An arginine, one helical turn from an aspartate, marks a site where charged and hydrophobic side chains lie close together. It belongs to the target, an LLM class flavin-dependent oxidoreductase from Actinomycetes, and the binder is a nanobody. All structures and binding outcomes here are computed predictions, not assay measurements.

Target sequence: MRLGFLTHVQGRGDDPARIYRDAQELFVVADELGFDVGWVAQHHVPLGGGGLPSPWTFLAYAAARTKRIRLGTAITVLPLEDPIRLAEDVSVVDTLSGGRVELGVGVEGALRRFHSFYGHPDQIVTELRRERLPDPKHREHENE

Starting nanobody: EVQLVESGGGLVQAGGSLRLSCVASGITLKGNVVAWYRQPPGNERDWVATILNENTLYADSVKGRFTVSRDNAKNTLYLQMNSLEPEDTATYYCWDYKNKIWGQGTLVTVSS

The predicted pose of the binder on its target:
């Protein structure tokens, strides 16, 4: 059983600097306490209590401040991302962190989690392109 | 000087509840990382829960049963302990990460 936490990077008071700083400290403390993984949620909401629209820039900063904890998304919102740009950013964080990334992606009710790509962006791009194609069997009608 | 004073310990039956308090002076709990630890008789001190503003972390052994919270007006940290088990018997300490300060502890005994 892995010990993990998920943060939505949100808070009261509408001060993004404090909210981001607190979430970063959460990763540092969890790393020291022996947590196996920390996940962030991606949100593109209007201002009002925080939110994290750019999870991989946030996780890059956390990677520099931690030693062992894995750094992941639960989830990266694939329809909002270019798969090449995402793969490149994740690959850089994975390389700089020493292989500690966990890329969780979601498309319309499906969750996939990818561990360690050994810094190979072509493999990441291949997996992300596969995940962006909707599965007709699981697609819901848009006009409902 | 920074001081942390725990209270609220006592004897409770298995399945019962207890709320611990940690009153801080010389430090503002808001915006600082503070935690609860416990030391079972004859054992090492174990981490229980951590709080930083809206953010909380829990040890697996207490998740779902214990809740850490903070009252900024009273500068007090709380640990609400529900569904207590004999294995929860320990001296409970609060800990301030920044100043590396322990409280003196409060004893919780859970009888079967």

In the nanobody's CDR2 loop, L52 rests against target D22 and E25, N53 hydrogen-bonds to D22, E54 forms a salt bridge with target R18, and N55 and L57 meet a hydrophobic patch around target L26. Binder V33 and Y97 touch target V29, while framework W47 covers target L33 and F35. Every mutation is made in the binder, and each mutant is compared with the baseline, the best design so far.

Q: Does N55Y strengthen binding to the target?

A: No, predicted binding gets much weaker. Binder N55 lies against target L26, but with tyrosine the nanobody has no reliable placement. The ring may be too bulky for this spot.

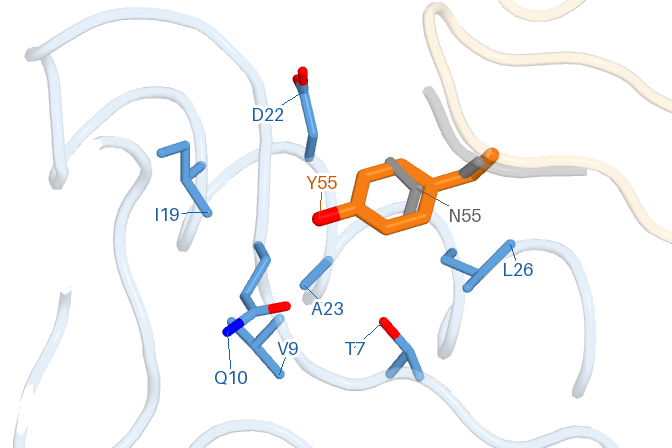
N55Y near target D22, A23 and L26, with the old side chain gray, the new one orange and target residues blue. Only one of the repeated predictions is pictured each time, with dashes for its possible hydrogen bonds; the description keeps to bonds found in a majority of the models.

Q: Does N99R leave binding unchanged?

A: No, predicted binding goes up, and N99R joins the baseline. Neither asparagine nor arginine at this CDR3 position holds a lasting contact with the target, so contacts do not explain the gain. Added positive charge might suit the acidic target helix from a distance.

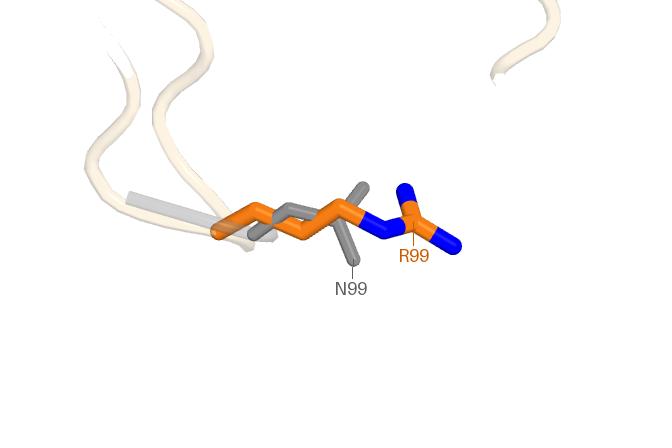
N99R, with no target residue close enough to draw.

Q: Does the N55K mutant represent an improvement in binding?

A: No, a large predicted regression. Asparagine's fit against target L26 gives way to an uncertain binding arrangement. Since lysine and tyrosine both fare badly despite their different chemistry, size is a plausible shared problem.

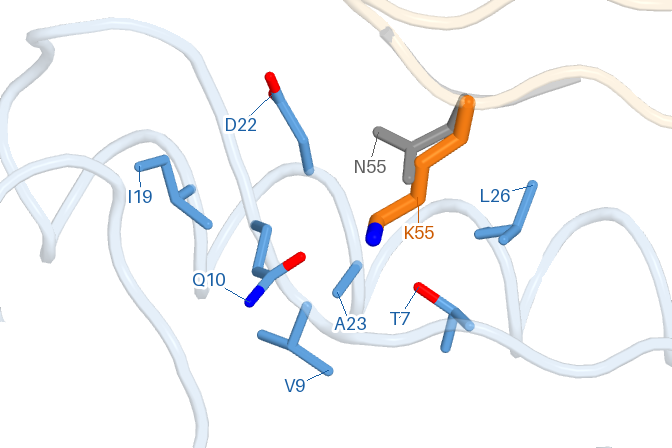
N55K laid onto the baseline pose, near target D22, A23 and L26.

Q: Would E54D make the binder better?

A: Probably not; it looks far worse in the prediction. Binder E54 touches target G11 and pairs with R18, despite the like charge of D22 nearby. Aspartate sits against target R12 and hydrogen-bonds to its backbone, but loses the G11 contact and the salt bridge. The charge is the same, so the shorter reach probably matters.

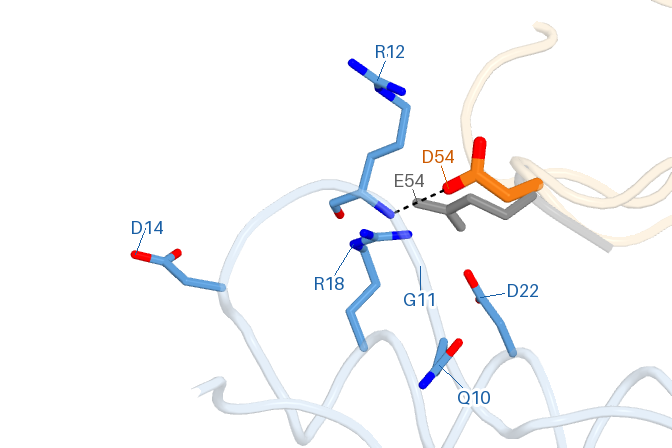
E54D with target G11, R12, R18 and D22.

Q: Does L52N strengthen the nanobody's hold on the target?

A: No, modelled binding is much weaker. Leucine lies across target D22 and E25, whereas the mutant settles into no dependable pose. Even acidic side chains have carbon stems, which leucine may cover better than a polar amide can.

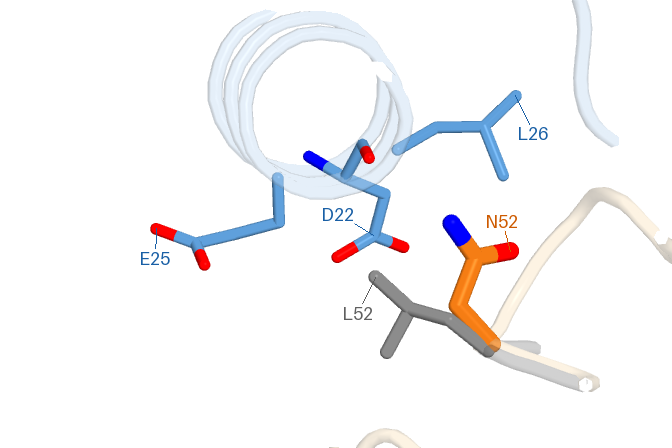
L52N laid onto the baseline pose, beside target D22, E25 and L26.

Q: Does L52A leave binding unchanged?

A: No, computed binding drops sharply. With alanine replacing the leucine that meets target D22 and E25, the complex is again uncertain. Being nonpolar is apparently not enough here, and leucine's size and shape seem to count too.

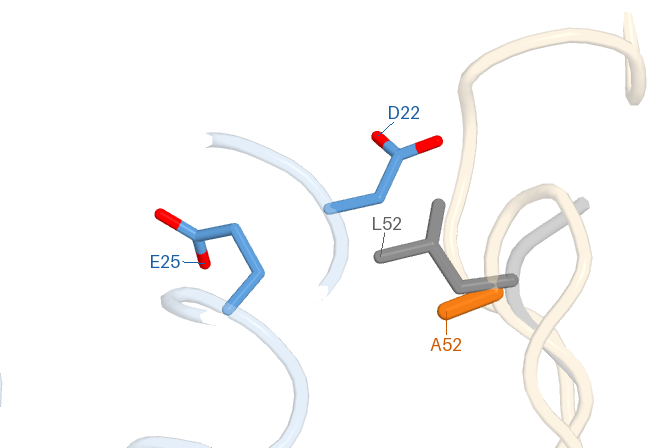
L52A laid onto the baseline pose, beside target D22 and E25.

Q: Is the N53D mutant an improvement?

A: No, the prediction is a severe regression. Binder N53 hydrogen-bonds to target D22, and the mutant cannot be placed with confidence. Aspartate keeps the shape but trades a hydrogen-bond donor for a negative charge, which likely repels D22.

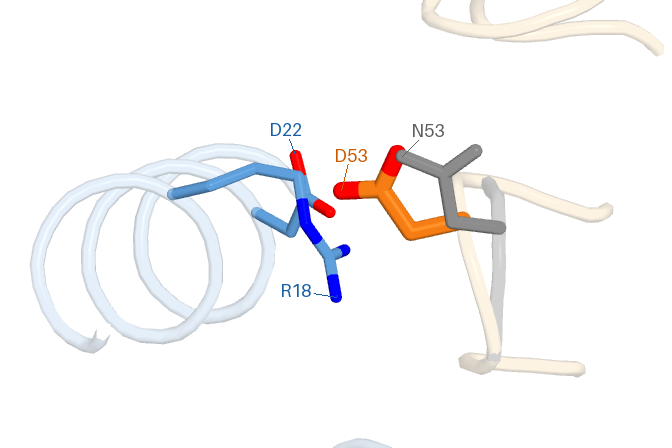
N53D laid onto the baseline pose, with target R18 and D22.

Q: Would Y97R make the binder better?

A: Probably, yes; predicted binding improves, and Y97R joins N99R in the baseline. Before the mutation, this CDR3 tyrosine touches target V29 and E32 and hydrogen-bonds to E32. Arginine keeps the V29 contact and forms salt bridges with target E25 and E32. Its long stem and charged tip seem well matched to a valine flanked by glutamates.

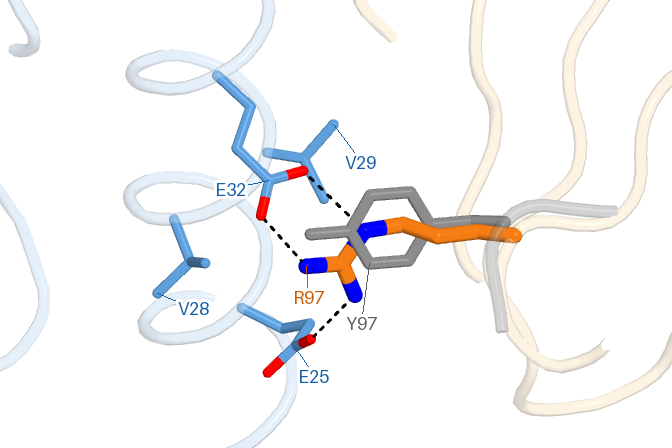
Y97R with target E25, V28, V29 and E32.

Q: Does V33Q strengthen binding?

A: No, binding is expected to be far weaker. Like valine, glutamine at this CDR1 position touches target V29. However, target E25 loses both its packing with binder L52 and its salt bridge with binder R97, suggesting that the longer, polar side chain disturbs its neighbours.

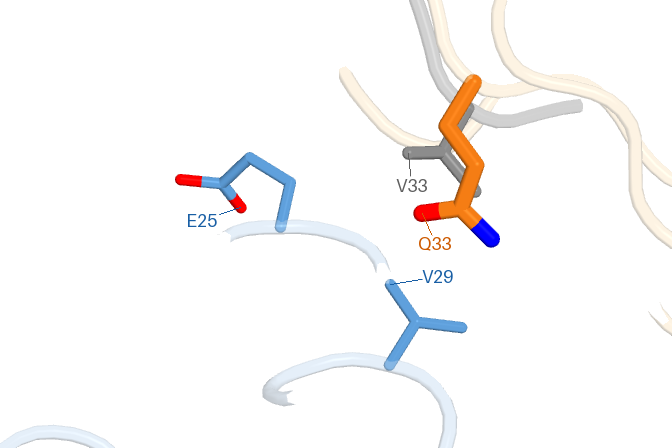
V33Q beside target E25 and V29.

Q: Does L29S leave binding unchanged?

A: No, predicted binding falls steeply. Neither side chain at this CDR1 position engages the target consistently. Yet binder E54 loses its contacts with target G11 and the R12 backbone, while binder K30 comes to rest on target R18. The leucine may support the shape of the loops from within.

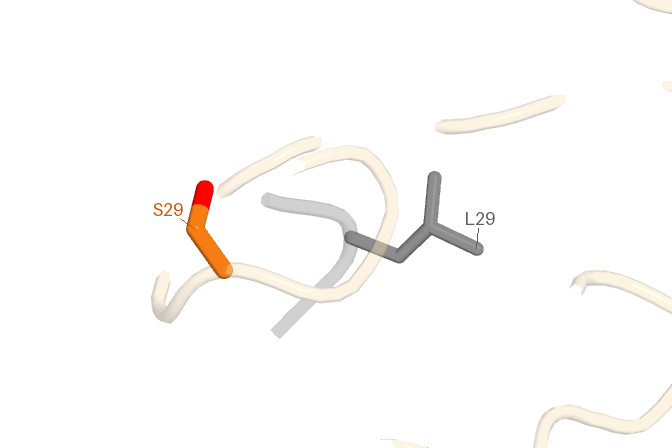
L29S in the binder, with no target residue within drawing range.

Q: Does the E54S mutant represent an improvement?

A: No, a computed regression. Serine only grazes target Q10 and G11, giving up glutamate's salt bridge with R18 and hydrogen bond to the R12 backbone. Binder L52 also slips off target E25. Serine appears to lack both the reach and the charge for this position.

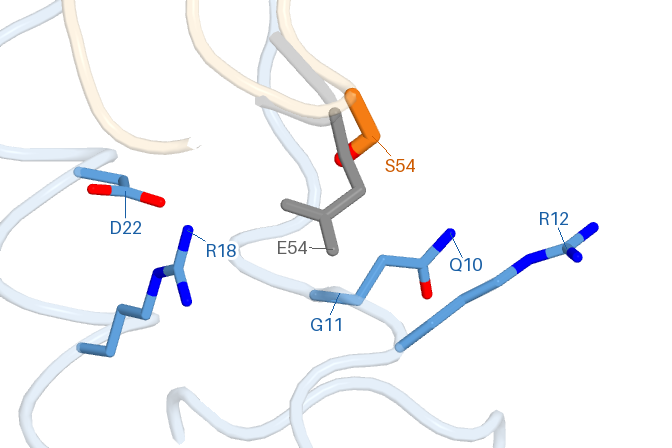
E54S with target Q10, G11, R12 and R18.

Q: Would E54N make the binder better?

A: Probably not; modelled binding looks worse. Asparagine merely brushes target D14, losing glutamate's contacts with G11, R12 and R18, and binder K30 now sits near the like charge of target R18. Removing the negative charge beside target D22 apparently does not repay these losses.

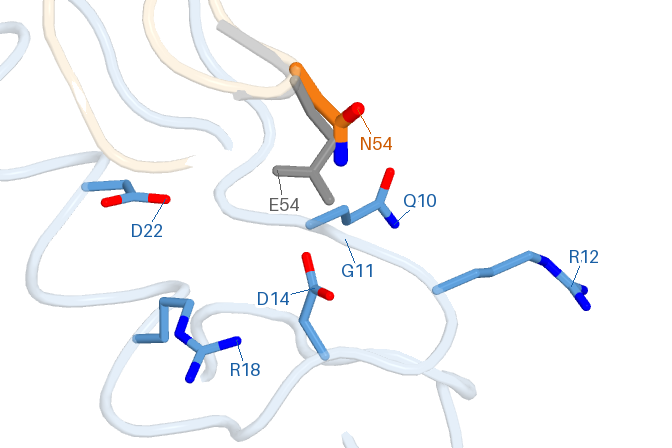
E54N with target G11, R12, D14 and R18.

Q: Does K30S strengthen binding to the target?

A: No, predicted binding stays about the same, so the baseline keeps K30. Neither lysine nor serine has a persistent partner on the target, which fits the indifference of this CDR1 position to the swap.

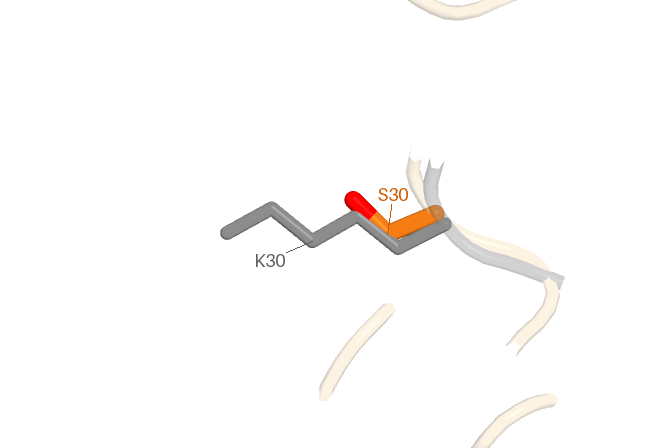
K30S in the binder, with no target residue near enough to show.

Q: Does L57V leave binding unchanged?

A: No, computed binding goes down a long way. Leucine nestles among target F5, L26, A30 and F35. Valine keeps the others but no longer reaches A30, and binder L52 loses target E25. The shorter, branched side chain probably underfills this hydrophobic patch.

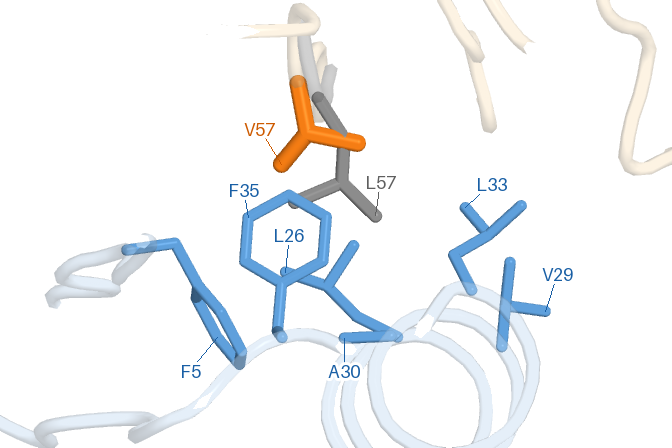
L57V among target F5, L26, A30 and F35.

Q: Is the N53W mutant an improvement in binding?

A: No, it is predicted to be a major regression. Tryptophan retains a hydrogen bond to target D22 and adds packing against R18 and D22. Next door, however, binder E54 loses its hold on target G11, R12 and R18. The large ring seems to gain its contacts at the expense of more useful ones.

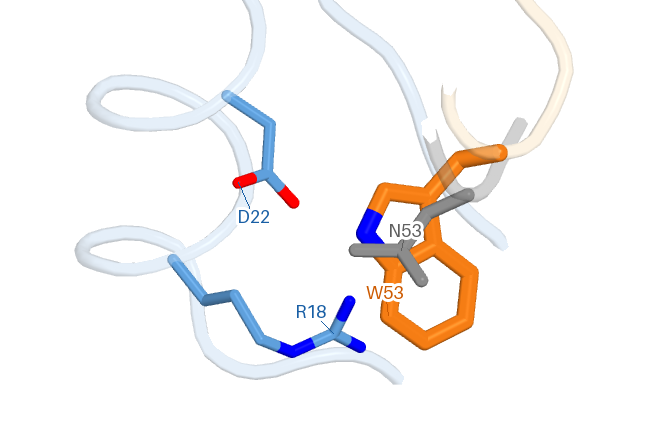
N53W beside target R18 and D22.

Q: Would T50D make the binder better?

A: Probably not; the prediction looks much worse. This CDR2 threonine only skims target V29 and L33, yet the aspartate mutant finds no convincing pose. A charge shielded from water beside those hydrophobic residues would likely be costly.

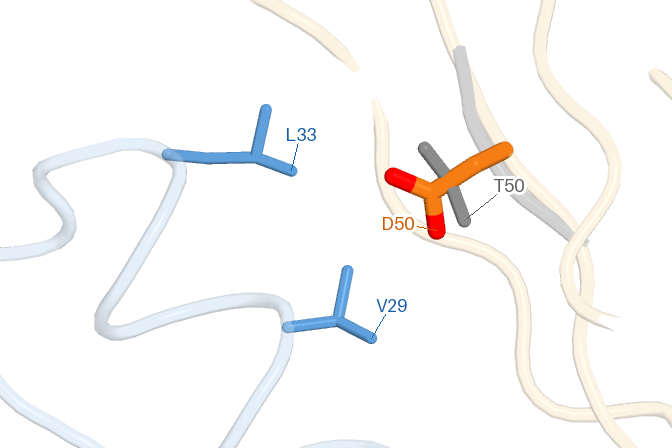
T50D laid onto the baseline pose, near target V29 and L33.

Q: Does G31D strengthen binding?

A: No, modelled binding stays about level, and the baseline keeps G31. This CDR1 glycine makes no regular target contact. Aspartate brings a like charge near target D22, apparently at little cost.

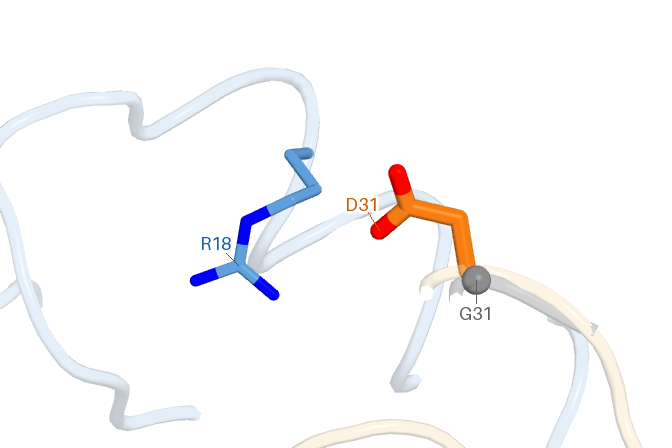
G31D with target R18.

The best design overall carries Y97R and N99R. It is predicted to bind far better than the starting nanobody, with a confidently modelled interface.

Final nanobody: EVQLVESGGGLVQAGGSLRLSCVASGITLKGNVVAWYRQPPGNERDWVATILNENTLYADSVKGRFTVSRDNAKNTLYLQMNSLEPEDTATYYCWDRKRKIWGQGTLVTVSS

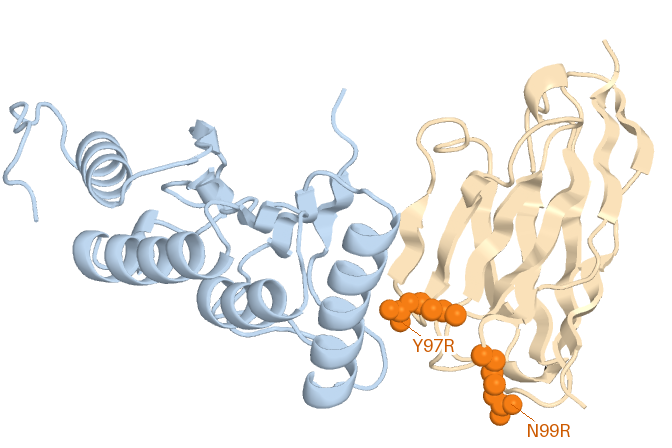
The final complex, with the target pale blue, the binder pale orange and the Y97R and N99R side chains as orange spheres.

The predictions favor an interface carried by CDR2 in its starting form. That means leucine at binder position 52 against target D22 and E25, a compact hydrogen-bond donor at 53 for D22, and glutamate at 54 to reach target R18 and the R12 backbone. It also means a modest side chain such as asparagine at 55 and a full-length leucine at 57 for the hydrophobic patch. Binder V33 suits target V29, and W47 covers target L33 and F35, though no mutant tests it.

In CDR3, the predictions favor arginine at 97, where it bridges target E25 and E32, and at 99, where the reason is less clear. They disfavor new acids at binder positions 50 and 53, larger side chains at 33, 53 and 55, and shorter ones at 52, 54 and 57. They also favor keeping binder L29, which seems to matter even without a lasting contact of its own.